A binder for this site on the PTS EIIA type-2 domain-containing protein faces a mixed surface: nonpolar side chains, which favor burial, lie among charged and polar groups, which need partners once water is displaced. All structures and outcomes here are computed by a predictive model, not measured, and real binding may differ.

Target sequence: MNVTDILNKKRIITEFKSTSKEDVLNEMIDALRENENVIDLEKVRQVVLEREKIMSTGIGNGFAIPHGKTDGVKEIVAVFAKLKEPIDFDSVDGKPVNMIFLMVGREDAVSDHIKMLSRISRIMNKEEIHNKLMQAETADEILEIFEQEEKNL

The first parent, an 88-residue helical minibinder: MESYEELKKKVKKKEKELRPEFREEWERLLKVIEEVIKKHPEASEEEKARFLRAMIGIALEIESLQDNLELADKVYQMLKNGDDSLFQ

The predicted pose of the binder on its target:
């Protein structure tokens, strides 16, 4: 399963109404509302926000991976956000976040969940890829960058 | 880019801000991370820092990761080499 199997143009967000951590997360979660694999959006919201309250998924270098597992999805769903203005995310390294990959998986698919999170972390921790994504102007360009990087895996 | 030791200090400071019920779980996770890093003496500071960041981001989703060196090493191999065949 590749990143481009769970991410499409409708789940790539480059403009936000708010600059707060919670509001940005809620806008990303709301982008899943019409996803055919989402059974219960409010369960999705709950698991993501509750996980984030334990300790920020802002893992450093401007990147965050908000996530959760729930029976509110039939399959893994994802949203990617690029923020022109970095936001305070309470990140582990104390730096603001400008790229967020949100992922919600099935409660019973632990190995697949970990594998995908690890794959995304590998891609997003490459400085050159981080820079390419920040320079991309369209959702199509962003998808192409993910597609190319997955061929290199 | 922040060194592994600098990042580890920040992580330990942030641990003290956790609700008490999560601290033991978090401490066990940090021990697993350190054990994997010890097994890879060839790892650069950047590789160690990337591994620490990934494990922190992922770990609280995994009920039994706390003392699971095999799973942690699978994450390390995926981050370093892209080898996801280890996730059986």
């Amino acid at each position: 399963m590749n990143v481009t199997d769970i991410l499409n143009k409708k789940r790539i967000i480059t403009e936000f109404k708010s600059t707060s951590k919670e509001d940005v997360l809620n806008e990303m979660i709301d982008a899943l509302r019409e996803n055919e694999n989402v059974i219960d959006l409010e369960k999705v919201r709950q698991v993501v926000l509750e996980r984030e309250k334990i300790m920020s998924t802002g893992i450093g270098n401007g990147f965050a991976i908000p996530h959760g597992k729930t029976d509110g999805v039939k399959e893994i769903v994802a949203v990617f956000a690029k923020l022109k203005e970095p936001i305070d995310f309470d990140s582990v390294d104390g730096k603001p976040v400008n790229m967020i990959f949100l992922m919600v998986g099935r409660e019973d698919a632990v190995s697949d969940h970990i594998k995908m999170l690890s794959r995304i972390s590998r891609i997003m921790n490459k400085e050159e890829i981080h820079n390419k994504l920040m320079q991309a102007e369209t959702a199509d360009e962003i998808l192409e960058i993910f597609e190319q990087e997955e061929k290199n895996l | 880019m922040e060194s592994y030791e600098e990042l580890k200090k920040k992580v330990k400071k942030k641990e003290k801000e956790l609700r008490p019920e999560f601290r033991e779980e978090w401490e066990r996770l940090l021990k697993v991370i350190e054990e994997v890093i010890k097994k890879h003496p060839e790892a650069s500071e950047e590789e160690k820092a990337r591994f620490l960041r990934a494990m922190i981001g992922i770990a609280l989703e995994i009920e039994s990761l706390q003392d699971n060196l095999e799973l942690a090493d699978k994450v390390y191999q995926m981050l370093k080499n892209g080898d996801d065949s280890l996730f059986q």

Every mutation is in the binder, and each variant is compared with its parent, the best design so far.

## Variant 1

Binder Lys10, in helix 1, touches target Asp93 and hydrogen-bonds to its backbone; Arg53, in helix 3, rests against target Ile59. What does p.Lys10Asn/p.Arg53Trp do?

Prediction: The modelled interface deteriorates sharply, and the parent stays. No reliable binding arrangement emerges, so contacts cannot explain the loss or single out either mutation.

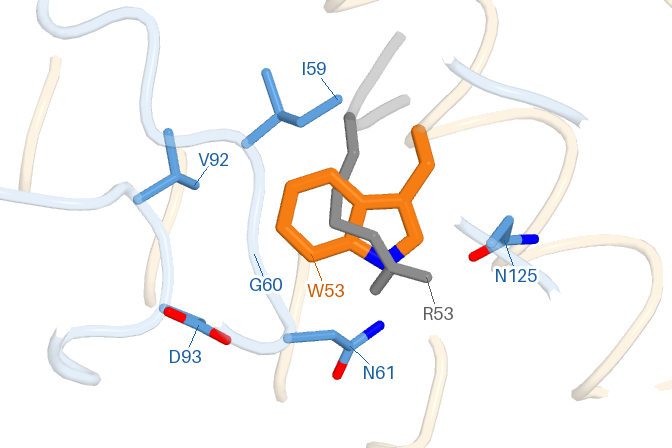
p.Arg53Trp near target Ile59, Asp93 and Asn125, with the old side chain gray, the new one orange and target residues blue. Each close-up shows one of several predicted models, with close polar atoms joined by dashes; only those that persist from model to model count as bonds in the text.

## Variant 2

Binder Trp26, in helix 2, touches target Met55, while the backbone of Gly57, in helix 3, hydrogen-bonds to target Arg51 and His67. How does p.Trp26Tyr/p.Gly57Leu fare?

Prediction: The modelled interface improves, and this variant becomes the parent. Tyr26 still meets target Met55. Leu57 keeps the backbone bonds and adds packing against target Thr57, Ile59, Ile65 and His67. Filling space that glycine leaves empty plausibly helps, though neither mutation is tested alone.

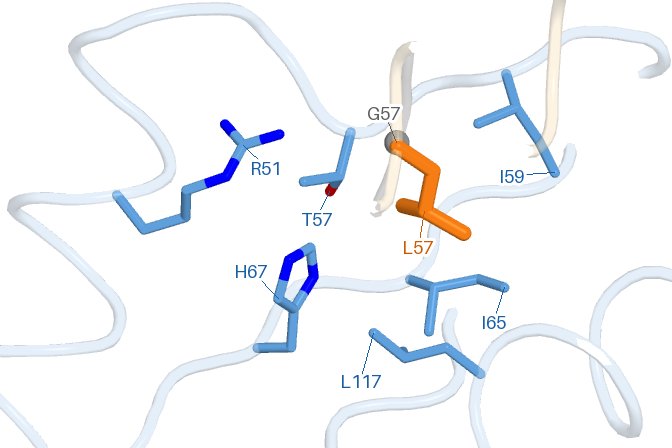
p.Gly57Leu with target Arg51, Thr57, Ile59, Ile65 and His67.

## Variant 3

Binder Ile58, in helix 3, lies against target Leu117. What follows from p.Ile58Gly?

Prediction: The mutation is expected to hurt and is dropped. Gly58 makes no lasting contact with the target. Glycine removes nonpolar surface and tends to loosen helices, either of which could account for the decline.

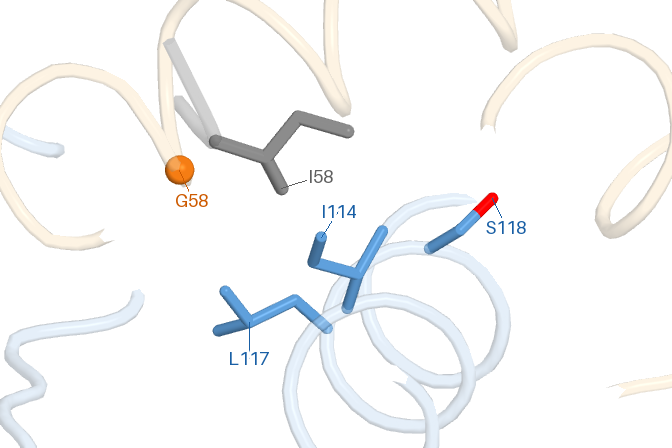
p.Ile58Gly beside target Ile114, Leu117 and Ser118.

## Variant 4

Binder Leu57 sits among target Thr57, Ile59, Ile65 and His67; Met78, in helix 4, touches target Ser118 and Arg119. What is the effect of p.Leu57Trp/p.Met78Glu?

Prediction: The modelled interface holds about level, so the parent remains. Trp57 reaches further, to target Gly60, Phe63 and Ser121, but loses the backbone bond to target Arg51. Glu78 hydrogen-bonds to target Ser118. There appears to be room for a large ring, although the mutations may offset each other.

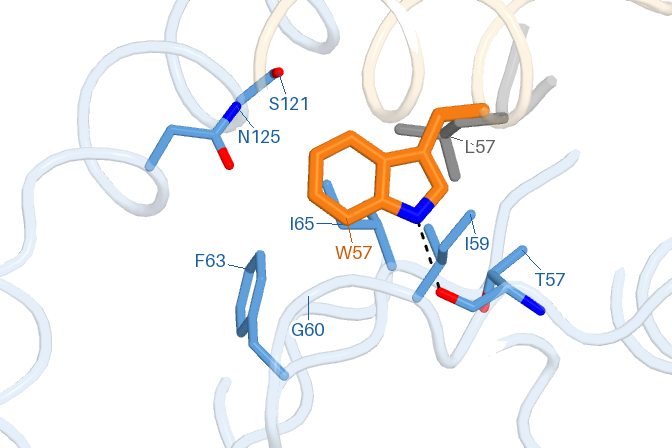
p.Leu57Trp among target Thr57, Ile59, Phe63, Ile65 and Ser121.

## Variant 5

In the binder's loops, Leu18 contacts target Met55 and Gly82 grazes target Arg122. How does p.Leu18Pro/p.Gly82Ile compare?

Prediction: This pair is expected to hurt badly and is set aside. The binder cannot be placed with confidence. Both mutations restrict backbone geometry and might distort the loops, but there are no contacts to confirm this.

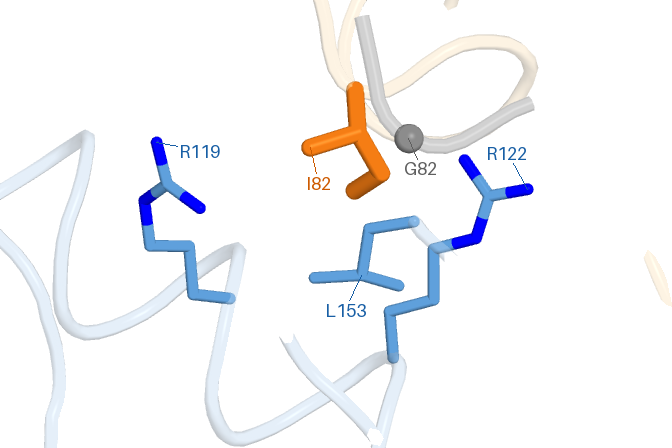
p.Gly82Ile near target Arg119, Arg122 and Leu153.

## Variant 6

Binder Ile62, in a loop, only brushes target Ile114, as Asn81, in helix 4, does target Arg122. What comes of p.Ile62Trp/p.Asn81Asp?

Prediction: Little change is expected, and the parent is kept. Trp62 finds no stable partner, and Asp81 still scarcely reaches target Arg122. Both seem too peripheral for the added bulk or charge to count.

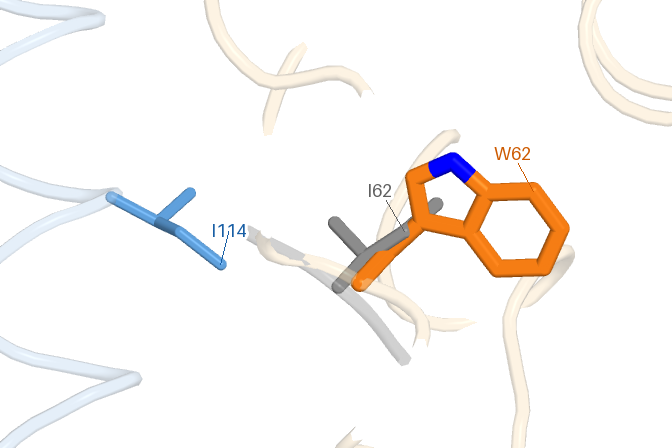
p.Ile62Trp with target Ile114.

## Variant 7

Binder Glu2, in a loop, lies near the like charge of target Asp93, and Asn81 skims target Arg122. What happens with p.Glu2Arg/p.Asn81Ala?

Prediction: The modelled interface deteriorates severely, leaving the parent in place. Arginine near an aspartate looks attractive on paper, yet no dependable complex is predicted. The cause, and each mutation's share in it, remain unknown.

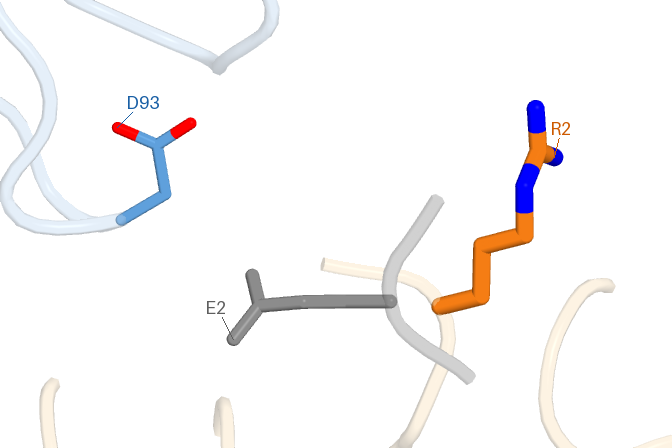
p.Glu2Arg with target Asp93.

## Variant 8

Binder Tyr26 leans on target Met55, and Leu71, in helix 4, on target Ile114. Where does p.Tyr26Met/p.Leu71Ile rank?

Prediction: With the modelled interface about the same, the parent continues. Met26 retains the contact with target Met55, while Ile71 has no persistent contact. Tryptophan, tyrosine and methionine all reach that methionine, suggesting that binder position 26 accepts various large, mostly nonpolar side chains.

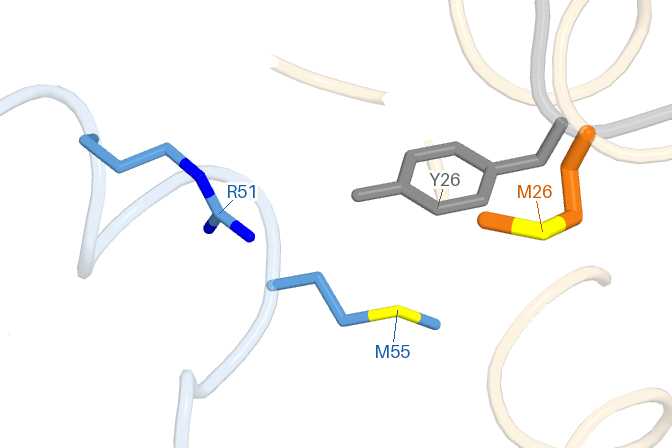
p.Tyr26Met beside target Arg51 and Met55.

## Variant 9

In binder helix 4, Met78 meets target Ser118 and Arg119, and the Lys80 backbone hydrogen-bonds to target Arg122. What does p.Met78Lys/p.Lys80Arg bring?

Prediction: Together the mutations are expected to hurt, and neither is kept. Both new residues lack consistent target contacts. Lys78 may be repelled by the target helix bearing Lys115, Arg119 and Arg122. That would fit the earlier tolerance of Glu78, but Arg80 could also contribute.

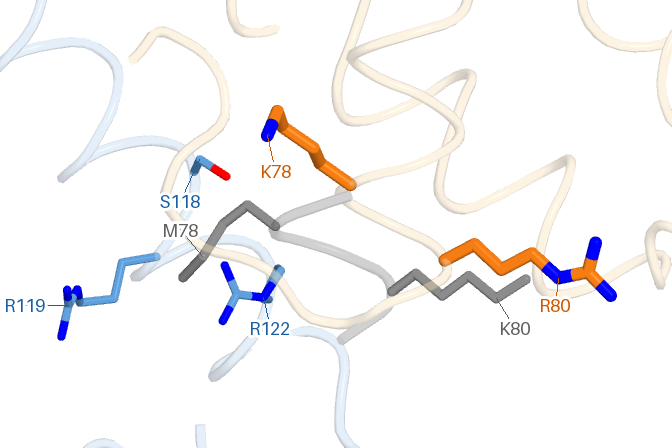
p.Met78Lys/p.Lys80Arg near target Ser118, Arg119 and Arg122.

## Variant 10

Binder Val75, in helix 4, makes glancing contact with target Ile114 and Ser118. How does the interface respond to p.Val75Leu?

Prediction: The mutation is expected neither to help nor to hurt, so the parent stands. Leu75 only grazes target Ser118, and its extra carbon apparently buries little more surface.

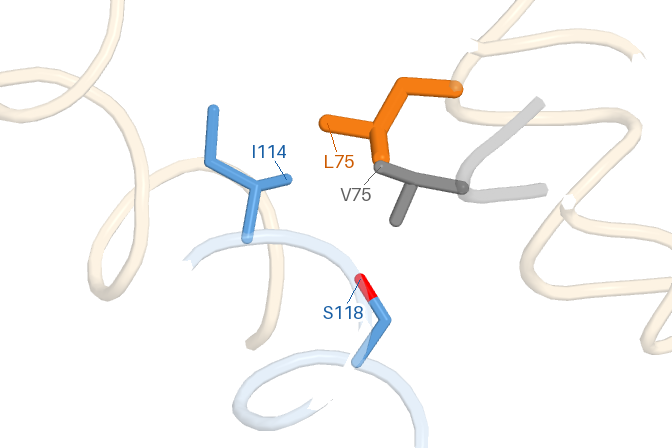
p.Val75Leu beside target Ile114 and Ser118.

## Variant 11

Binder Ala54, in helix 3, just reaches target Ser121. What is the effect of p.Ala54Phe?

Prediction: The modelled interface improves greatly, making this variant the parent. Phe54 settles against target Leu117, Ser118 and Ser121. As the only mutation, it earns the credit, probably because its ring covers a stretch of target helix that alanine is too small to cover.

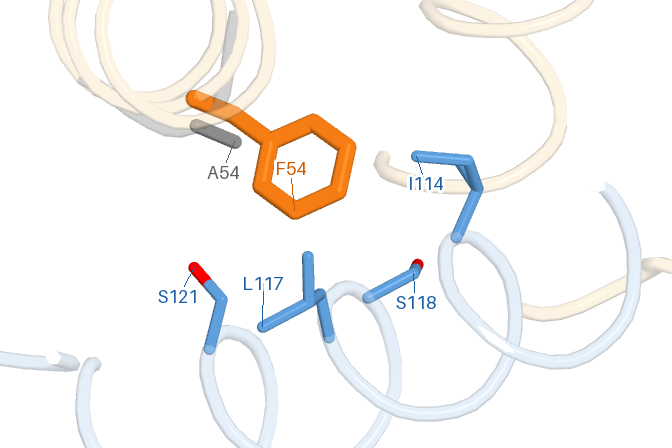
p.Ala54Phe with target Ile114, Leu117, Ser118 and Ser121.

## Variant 12

Binder Glu15, in helix 1, has no regular target contact, while Ile62 now rests on target Ile114. How does p.Glu15Ile/p.Ile62Asn fare?

Prediction: The pair is expected to help, and both mutations pass into the parent. Ile15 lightly touches target Met55, and Asn62 brushes target Val110 and Ile114. Such faint contacts explain little. The benefit may be indirect, since binder Arg50 gains a hydrogen bond to the target Asn125 backbone and binder Ile56 now meets target Met55.

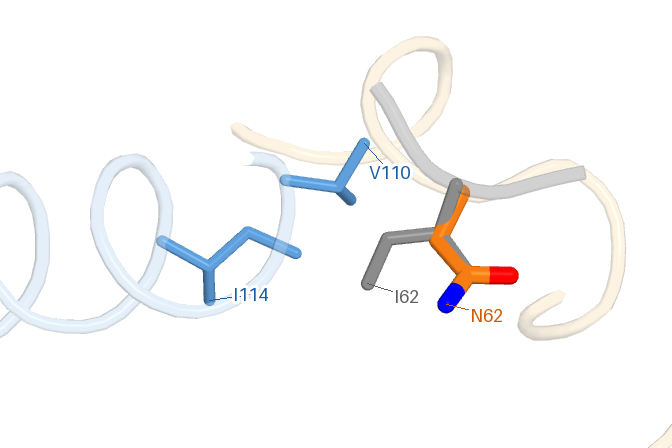
p.Ile62Asn near target Val110 and Ile114.

## Variant 13

Binder Phe22, in helix 2, contacts target Ile54, and Leu57 lies against target Thr57, Ile59, Ile65 and His67. What follows from p.Phe22Lys/p.Leu57Asp?

Prediction: The modelled interface deteriorates steeply, and the parent is retained. The binder shifts, with Lys22 hardly reaching target Glu50. Asp57 forms a salt bridge with target Arg51 and hydrogen-bonds to target His67. These polar contacts probably cannot repay the nonpolar packing lost at both positions.

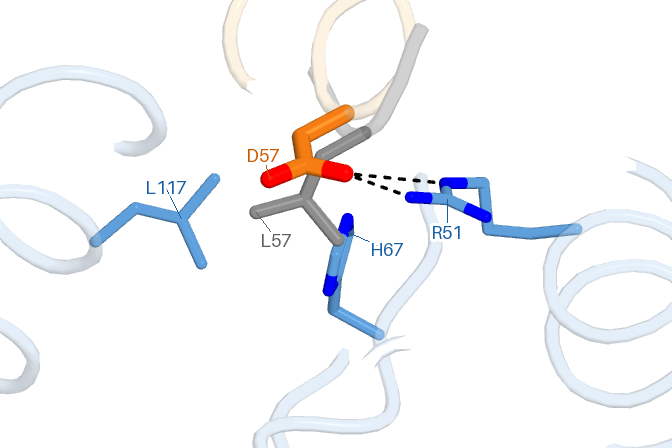
p.Leu57Asp with target Arg51, His67 and Leu117, the old binder laid onto the new pose.

## Variant 14

Binder Glu61, in helix 3, forms a salt bridge with target Lys69, hydrogen-bonds to target His67 and touches target His113 and Ile114. What does p.Glu61Arg do?

Prediction: Reversing the charge is expected to hurt, so the parent stays. Arg61 keeps none of these contacts, likely because a long, positive side chain is a poor match for target Lys69.

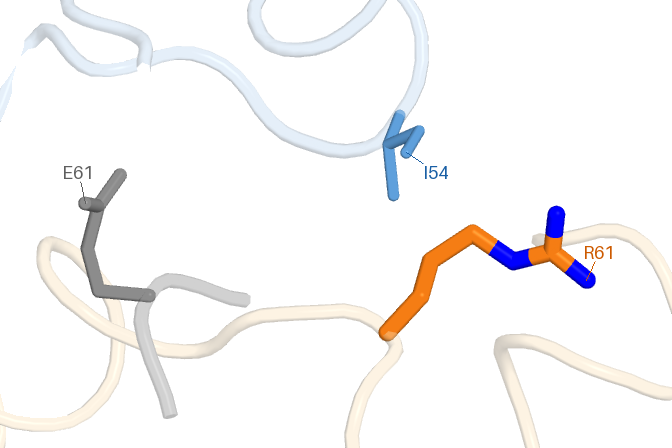
p.Glu61Arg with target Ile54, the old binder superimposed on the new pose.

## Variant 15

Binder Glu61 pairs with target His67 and Lys69; Phe87, in a loop, touches target Ser111, Ile114 and Lys115, its backbone hydrogen-bonding to the last. How does p.Glu61Gln/p.Phe87Trp compare?

Prediction: The modelled interface deteriorates, and the variant is dropped. Both residues preserve their packing, but Gln61 trades the salt bridge for a hydrogen bond and no longer bonds to target His67, while Trp87 loses the backbone bond. A preference for negative charge at binder position 61 would fit both this result and the arginine variant, though Trp87 may share the cost.

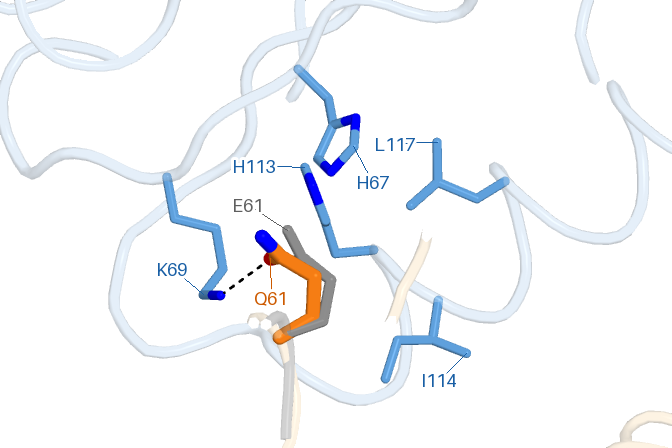
p.Glu61Gln among target His67, Lys69, His113 and Ile114.

## Variant 16

Binder Arg50, in helix 3, lies against target Asn125 and hydrogen-bonds to its backbone. What comes of p.Arg50Lys?

Prediction: The modelled interface is essentially unchanged, and the parent is kept. Lys50 still touches target Asn125 without the hydrogen bond, which suggests that this bond contributes little.

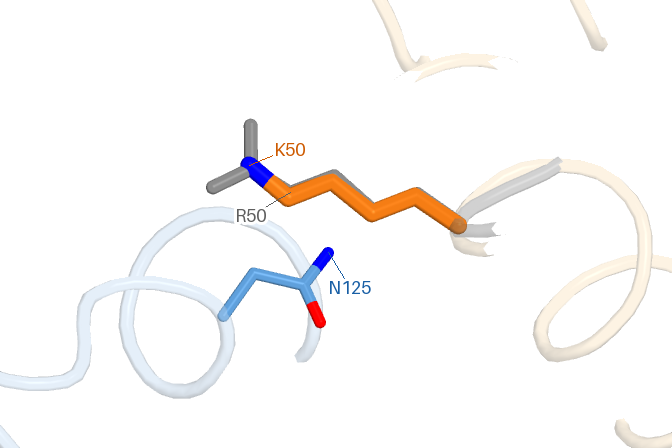
p.Arg50Lys beside target Asn125.

## What the predictions favor

The best design overall is variant 12, carrying p.Glu15Ile/p.Trp26Tyr/p.Ala54Phe/p.Gly57Leu/p.Ile62Asn. It ranks far above the starting design, and its interface is predicted with confidence.

Its sequence: MESYEELKKKVKKKIKELRPEFREEYERLLKVIEEVIKKHPEASEEEKARFLRFMILIALENESLQDNLELADKVYQMLKNGDDSLFQ

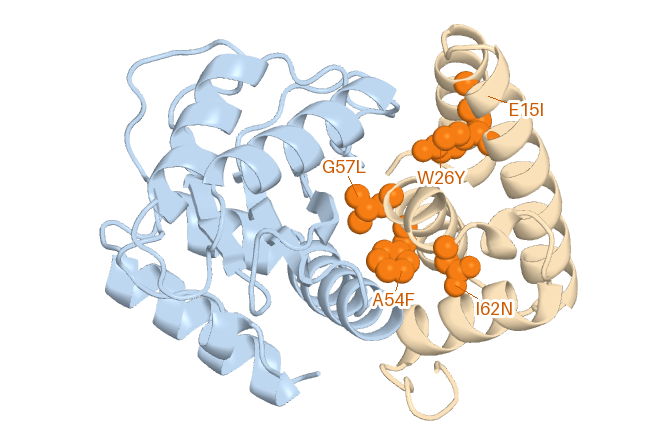
The whole final complex, with the target pale blue, the binder pale orange and side chains that differ from the start as orange spheres.

The predictions favor an interface centered on binder helix 3. The clearest support is for phenylalanine at 54, over target Leu117, Ser118 and Ser121; a nonpolar side chain such as isoleucine at 58; and glutamate at 61, beside target His67 and Lys69. Paired mutations also point to a sizeable nonpolar residue at 57, against target Ile59 and Ile65.

Around this center, binder Leu18, Phe22 and Tyr26 cover target Ile54 and Met55, while binder Lys10 and Lys14 engage target Asp93 and Asp90. Binder Met78 and Phe87 lie along the helix bearing target Lys115. Binder positions 26, 50, 62, 71 and 75 appear to tolerate the substitutions tried.

The changes to avoid in the binder, by these predictions, are glycine at 58 and arginine at 61. With less certainty, because they come in pairs, so are glutamine at 61, lysine at 22 or 78, aspartate at 57, and loop mutations that constrain the backbone at 18 and 82.